# Side-chain replacements in a nanobody modelled against DhaM

The surface covered by the nanobody (VHH) consisted of helices and adjoining loops, where phenylalanine, leucine and methionine side chains lay alongside aspartates and glutamates. It belonged to DhaM, the phosphotransferase subunit of the PTS-dependent dihydroxyacetone kinase of *Lactococcus lactis* subsp. *lactis*. All structures and effects on binding were computed from a model's assessment of the interface, and none was measured.

Target sequence: MTYGIVIVSHSPEIASGLKKLIREVAKNISLTAIGGLENGEIGTSFDRVMNAIEENEADNLLTFFDLGSARMNLDLVSEMTDKELTIFNVPLIEGAYTASALLEAGATFEAIKEQLEKMLIEK

Starting nanobody sequence: QLQLVESGGGLVQAGGSLRLSCTASGSVRLMGWFRQGPGKEREFVAYIVVEEDEIYYADSVKGRFTISRDNAKNTLYLQMNSLKSEDTAVYYCAAKSSSRRSSIVWGKGTRVTVSS

A model of the two together, with the target as the first chain:
């Protein structure tokens, strides 16, 4: 089984900045980050989220998002992709960073889920 | 393999109604409607998870649009009421077959124009 990280934000800048931050501790993981609309404006796009999921080389994706409509697009994509998506209701930065660092270090999916369960929030 | 045939688009006055249809050639796990307005990203409108009969709507159409399905005809409908100029778009049918590891299939789209 291959595992990867996907980040979805309403902001292109948040997505790119978080990816850069994560790459400092997780150079080798499969990581895709997408933010904003095609034109660079604030929002989420079904097509861009779908593309980010399909572009990630891993078959099992841990997914992180900032705000509610990003969750909606992830739910839709989860129904439509052949990949296995797990959508975490955790703070975007802390959750994605922690999961990525653990994945880079070789932690199992179950161990990563256990750590993320300590961060659960309502979004 | 899976094919979708859409119909029902056209020109309609604001406040009017229109019904779109989409017939699938094979077994589907989910079917839905998306739309793309002029100069905009394609956006979700509504979908149904066939086996569970679960229905979801975008906030922008909730209360005005109704999705339904005729299982015998393998046909998805979108009843659009109280149409507004912002509903002007190409409407696409989308479906995922019941087959494992299937890709989403898109119809060709049907144009809806809402005039003032």
């Amino acid at each position: 089984m291959t595992y990867g990280i996907v980040i979805v934000s309403h902001s292109p800048e948040i997505a790119s900045g978080l990816k850069k931050l994560i790459r400092e501790v997780a150079k080798n993981i499969s990581l895709t980050a997408i933010g904003g609309l095609e034109n660079g404006e604030i929002g989420t796009s079904f097509d861009r989220v779908m593309n980010a999921i399909e572009e990630n080389e891993a078959d099992n994706l841990l997914t992180f998002f900032d705000l509610g409509s990003a969750r909606m697009n992830l739910d839709l994509v989860s129904e439509m992709t052949d990949k296995e998506l797990t959508i975490f209701n955790v703070p975007l930065i802390e959750g994605a960073y922690t999961a990525s660092a653990l994945l880079e270090a070789g932690a199992t999916f179950e161990a990563i889920k256990e750590q993320l369960e300590k961060m659960l929030i309502e979004k | 393999q899976l094919q979708l045939v859409e119909s029902g688009g056209g020109l309609v006055q604001a406040g009017g109604s229109l019904r779109l249809s989409c017939t699938a050639s094979g077994s589907v796990r989910l079917m839905g409607w998306f739309r793309q307005g002029p100069g905009k990203e394609r956006e979700f409108v509504a979908y149904i998870v066939v086996e569970e009969d679960e229905i979801y709507y975008a906030d922008s159409v909730k209360g005005r649009f109704t999705i339904s399905r005729d299982n015998a005809k393998n046909t998805l409908y979108l009843q659009m009421n109280s149409l507004k100029s912002e509903d002007t778009a190409v409407y696409y049918c989308a479906a995922k077959s019941s087959s494992r590891r299937s890709s989403i299939v898109w119809g060709k789209g049907t144009r809806v124009t809402v005039s003032s």

Residues were numbered sequentially along each chain, without an antibody numbering scheme. In the starting model, binder Leu30, Phe34, Lys96 and Ile104 surrounded target Met80. Binder Phe44 and Tyr47 rested on target Leu76, while binder Phe34 and Trp106 met target Phe46. Salt bridges joined binder Arg29, Arg42 and Lys96 to target Glu79, Asp47 and Asp82, respectively. Each variant was made from the best design so far and compared with it.

## Arg101Tyr + Ser102Asn

Arg101Tyr + Ser102Asn, in the binder's third complementarity-determining region (CDR3), was predicted to be damaging. Arg101 had only grazed target Asp82, a loop residue, while the backbone of Ser102 had formed a hydrogen bond to it. The variant could not be placed reliably on the target, so its contacts were unknown. Losing a positive charge near an acidic surface or altering the loop's shape could have contributed. The starting design was retained.

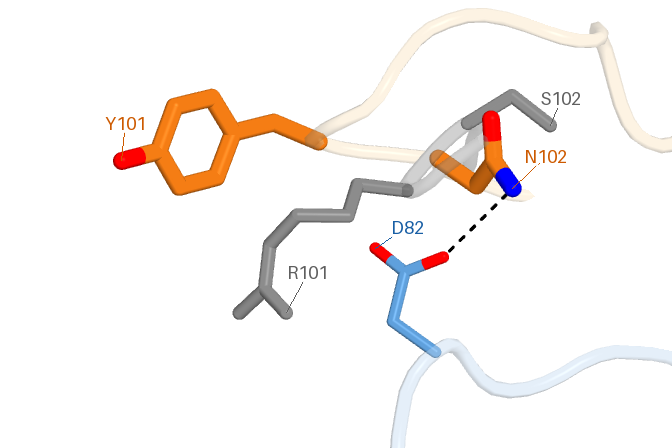
Arg101Tyr + Ser102Asn beside target Asp82, with old side chains in gray, new ones in orange and target residues in blue. These views use one predicted model apiece and draw its polar contacts as dashes; some don't hold up in repeat predictions, and the text doesn't count them.

## Arg29Tyr + Leu30Arg + Ile104Val

Predicted affinity was much lower with Arg29Tyr + Leu30Arg + Ile104Val. In CDR1, Arg29 had held target Glu79 through a salt bridge and a hydrogen bond to its backbone. Leu30 had lain against target Glu79 and Met80, and Ile104, in CDR3, against Met80. No trustworthy bound arrangement emerged for the variant. A charged arginine may have suited the methionine poorly, but the three effects could not be separated, and none of the replacements was kept.

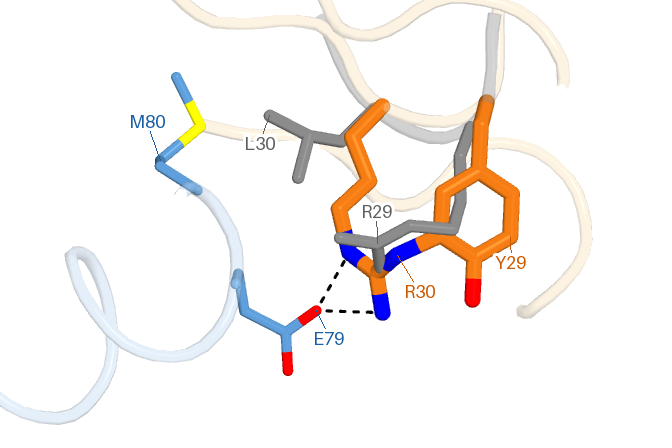
Arg29Tyr and Leu30Arg with target Glu79 and Met80.

## Val49Ile + Ile104Pro

Val49Ile + Ile104Pro was predicted to be advantageous. Val49, in CDR2, had made no consistent contact, whereas the longer isoleucine reached target Glu79. Pro104 sat against target Met80, as Ile104 had. Binder Phe44 gained a contact with target Met72, although binder Leu30 and Phe34 left Met80 and binder Lys96 lost its hydrogen bond to the backbone of target Thr81.

Extra packing at position 49 and a stiffer CDR3 were both plausible causes, and neither was isolated. This variant became the best design so far.

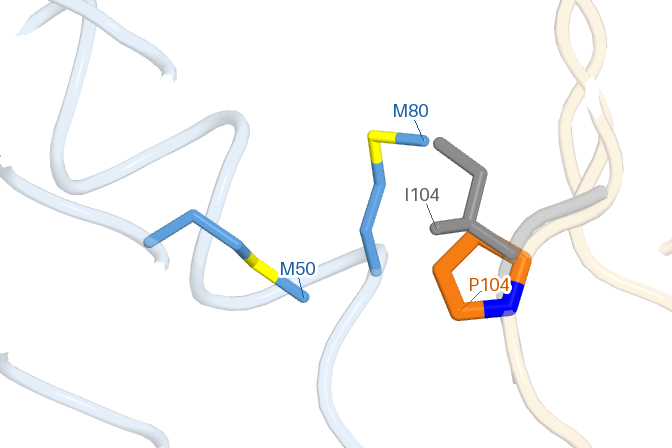
Ile104Pro with target Met50 and Met80.

## Pro104Met

The modelled interaction became much weaker with Pro104Met. Methionine still touched target Met80, binder Leu30 and Phe34 returned to that residue, and binder Tyr47 reached target Glu79. However, Glu79 lost its salt bridge with binder Arg29 and its contact with Leu30, and Phe34 no longer lay against target Leu76. The long side chain may have crowded the site and shifted the binder along the helix. Pro104 was retained.

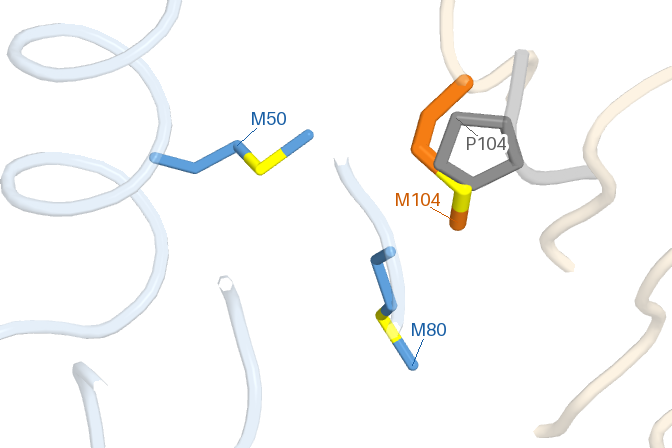
Pro104Met with target Met50 and Met80.

## Pro104Val

Pro104Val was predicted to be tolerated, with little change in affinity. Valine preserved the contact with target Met80, which binder Leu30 and Phe34 also regained. Binder Glu41 shifted its packing from target Glu38 to Ser45, and binder Phe44 lost target Met72. A compact nonpolar side chain thus appeared sufficient here, even without the proline ring. As valine brought no clear gain, proline stayed.

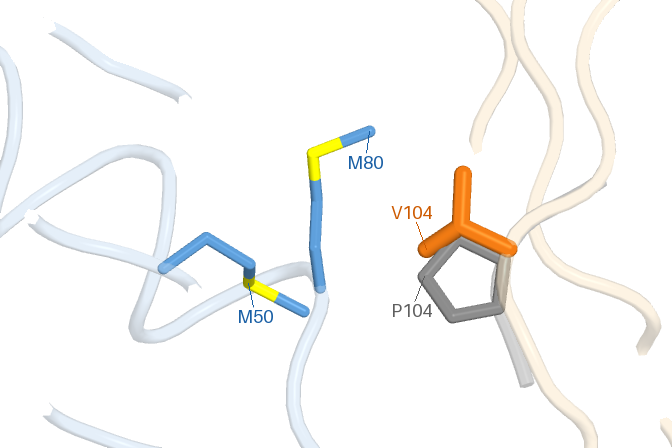
Pro104Val with target Met50 and Met80.

## Leu30Val

With Leu30Val, predicted affinity was slightly higher. In the best design so far, leucine had touched only target Glu79, whereas valine touched both Glu79 and Met80. The backbone of binder Arg101 also gained a hydrogen bond to target Asp82, and binder Pro104 reached target Met50. The shorter, branched side chain may have let the binder settle closer to the helices. Val30 was carried forward.

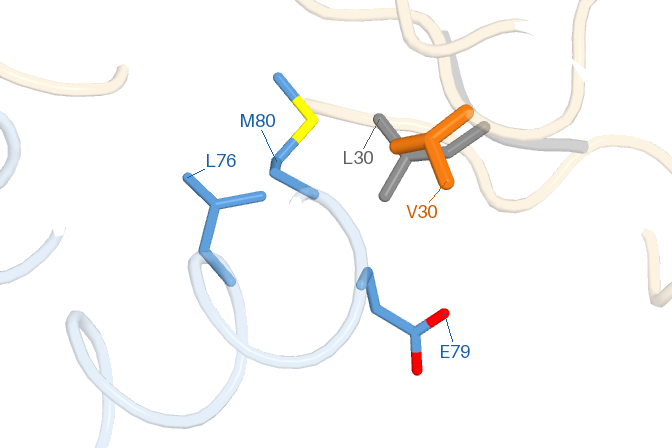
Leu30Val with target Leu76, Glu79 and Met80.

## Arg29Lys + Ser99Ala

Arg29Lys + Ser99Ala left the modelled interaction about as strong as before. Arg29 had packed against target Glu79, paired with its charge and hydrogen-bonded to its backbone, while lysine scarcely reached it. Ser99 had a marginal contact with target Asp82, and alanine had no persistent partner. The contacts did not explain why losing the arginine's interactions cost so little. Neither replacement was adopted.

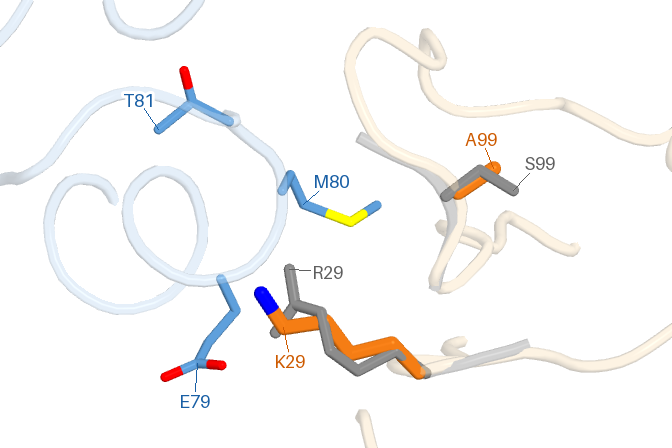
Arg29Lys + Ser99Ala with target Glu79, Met80 and Thr81.

## Ile49Lys

Predicted affinity was essentially unchanged by Ile49Lys. Lysine lay against target Glu79 as isoleucine had, and added a salt bridge to it. At the same time, binder Arg29 and Val30 stopped packing against Glu79, and Arg29 lost its hydrogen bond to that residue's backbone. The binder side chains seemed to compete for one glutamate, so that the gain was offset. Ile49 was kept.

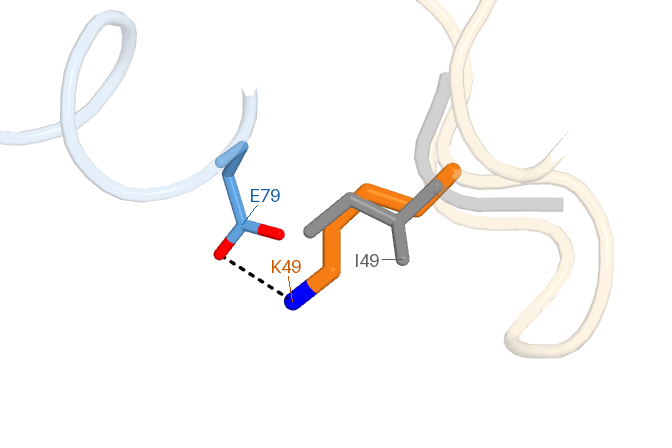
Ile49Lys with target Glu79.

## Arg29Lys + Pro104Ile

The pair Arg29Lys + Pro104Ile was predicted to be tolerated, without a clear benefit. Lysine again gave up the arginine's hold on target Glu79. Ile104 kept the proline's contacts with target Met50 and Met80 and extended to Phe46. Binder Phe34 regained Met80, and binder Glu41 no longer had its charge close to that of target Glu38. These gains might have balanced the loss, although the earlier Lys29 variant suggested there was little to make up. The best design so far was unchanged.

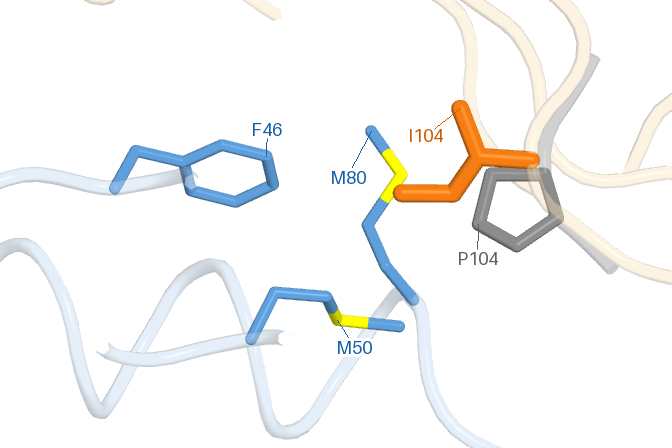
Pro104Ile with target Phe46, Met50 and Met80.

## Glu52Ser + Arg101Gly + Ser103Gly

The modelled interaction grew stronger with Glu52Ser + Arg101Gly + Ser103Gly. Positions 52 and 103 had no lasting contact with the target before or after. Gly101 preserved the hydrogen bond to target Asp82, which came from the backbone and needed no side chain. Binder Phe34 gained target Met80, while binder Arg29 ceased to pack against target Glu79.

These small shifts did not readily account for the result. Glycines may have eased the CDR3 conformation, and removing Glu52 may have reduced long-range repulsion from the acidic target. All three replacements were carried forward, their separate contributions unknown.

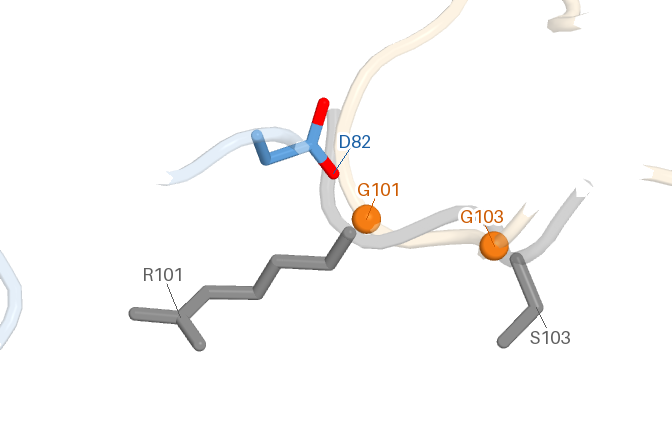
Arg101Gly and Ser103Gly with target Asp82.

## Tyr47Met + Ile49His

Tyr47Met + Ile49His made little difference to predicted affinity. Tyr47 had rested on target Leu76, and the flexible methionine spread across Leu76, Glu79 and Met80. Histidine only brushed Glu79, against which Ile49 had packed. Binder Lys96 gained target Thr81, but binder Phe34 lost Leu76 and Met80, and binder Arg29 lost its hydrogen bond to Glu79. Packing appeared to have been redistributed without net benefit, and the pair was set aside.

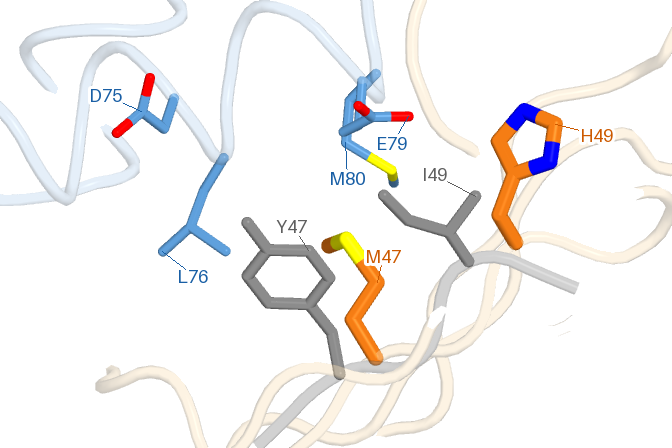
Tyr47Met + Ile49His with target Asp75, Leu76, Glu79 and Met80.

## Ala95Ile + Arg100Ile

Ala95Ile + Arg100Ile lowered predicted affinity. Ala95, at the base of CDR3, had lightly touched target Met80, yet the larger isoleucine made no stable contact. Arg100 had lain against target Asp82, which Ile100 hardly reached. Binder Phe34 also lost Met80. A nonpolar residue was probably a poorer neighbor for the aspartate, and bulk at position 95 may have disturbed nearby packing, but the two effects were not separated. Both replacements were discarded.

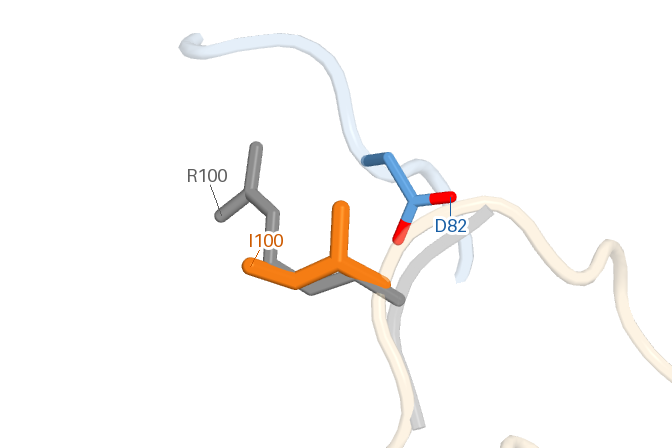
Arg100Ile with target Asp82.

## Tyr47Trp

Tyr47Trp was predicted to be damaging. Tryptophan left target Leu76, the tyrosine's partner, for Glu79 and Met80. Binder Val30 lost both of those residues, and binder Phe34 lost Leu76. Because methionine had reached Glu79 and Met80 in a tolerated variant, the likelier problem was that the rigid, bulky indole displaced Val30 and left Leu76 less covered. Tyr47 was retained.

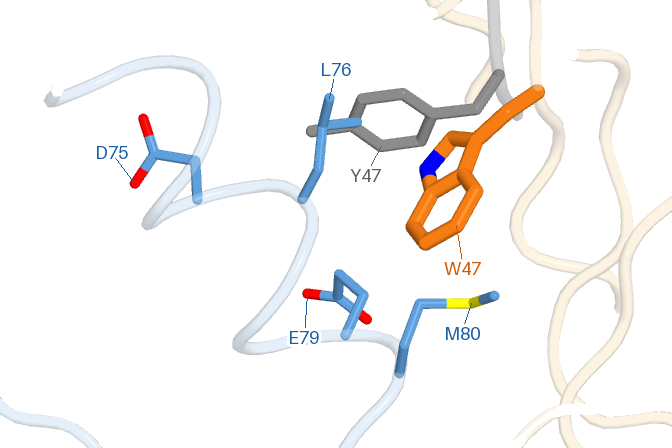
Tyr47Trp with target Asp75, Leu76, Glu79 and Met80.

## Lys96Val + Arg100Lys

With Lys96Val + Arg100Lys, the modelled interaction weakened greatly. Val96 kept the contact with target Met80 but could not reproduce the lysine's salt bridge to Asp82, and Lys100 only skimmed that aspartate, where Arg100 had packed. Binder Val30 lost target Glu79 and Met80. New contacts, including a salt bridge from binder Arg29 to Asp82 and packing of binder Tyr47 against Glu79, did not compensate. Loss of the Lys96 charge was a likely cause, although it was not tested alone. The variant was not kept.

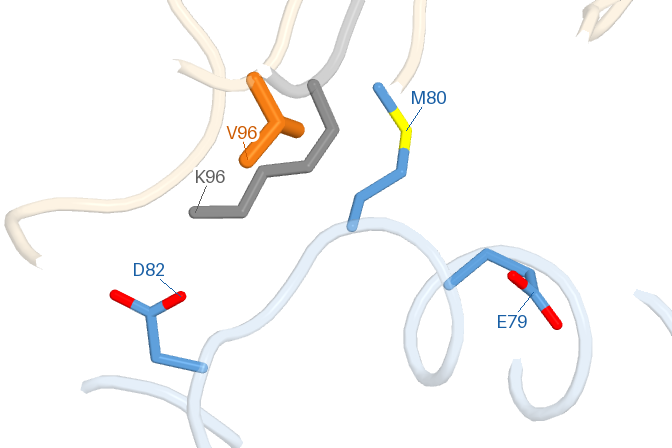
Lys96Val with target Glu79, Met80 and Asp82.

## The resulting design and the target's preferences

The best design overall carried Leu30Val + Val49Ile + Glu52Ser + Arg101Gly + Ser103Gly + Ile104Pro. Its predicted affinity was much higher than that of the starting nanobody, and its interface was modelled with moderate confidence.

Final nanobody sequence: QLQLVESGGGLVQAGGSLRLSCTASGSVRVMGWFRQGPGKEREFVAYIIVESDEIYYADSVKGRFTISRDNAKNTLYLQMNSLKSEDTAVYYCAAKSSSRGSGPVWGKGTRVTVSS

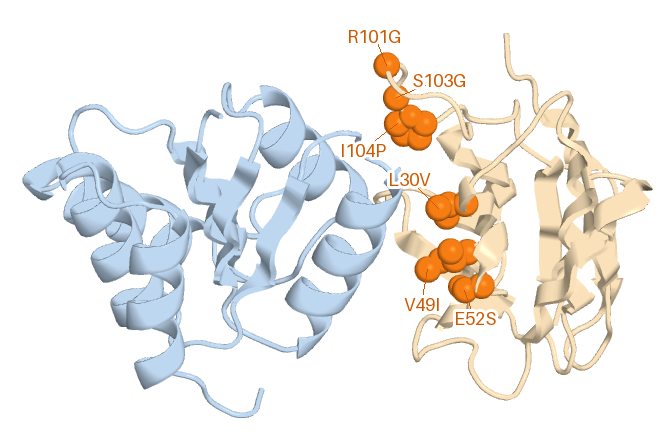
The whole final complex, with the target in pale blue, the binder in pale orange and side chains that differ from the start as orange spheres.

The predictions favored nonpolar cover over the target's helices. Binder Phe34, Phe44, Tyr47 and Trp106 together covered target Phe46, Met72, Leu76 and Met80. Nearby, binder Glu41 hydrogen-bonded to target Glu38 and Ser45, and binder Arg42 paired with target Asp47. Of these binder positions only 47 was varied, so the importance of the others was inferred from contacts alone.

Around this core, the predictions favored compact nonpolar side chains: valine, narrowly, at binder position 30, and proline at 104, where valine and, in combination, isoleucine were tolerated. Isoleucine and lysine served similarly at position 49 beside target Glu79, where an added salt bridge brought no net gain. At target Asp82, the preferred designs kept binder Lys96 and Arg100 and a backbone hydrogen bond from CDR3. Glycines at binder positions 101 and 103 were favored as a set with Ser52.

The predictions argued against methionine at binder position 104 and tryptophan at 47. On the less direct evidence of combined replacements, they also disfavored tyrosine at 29 with arginine at 30, tyrosine at 101 with asparagine at 102, and nonpolar residues in place of the positive side chains at 96 and 100.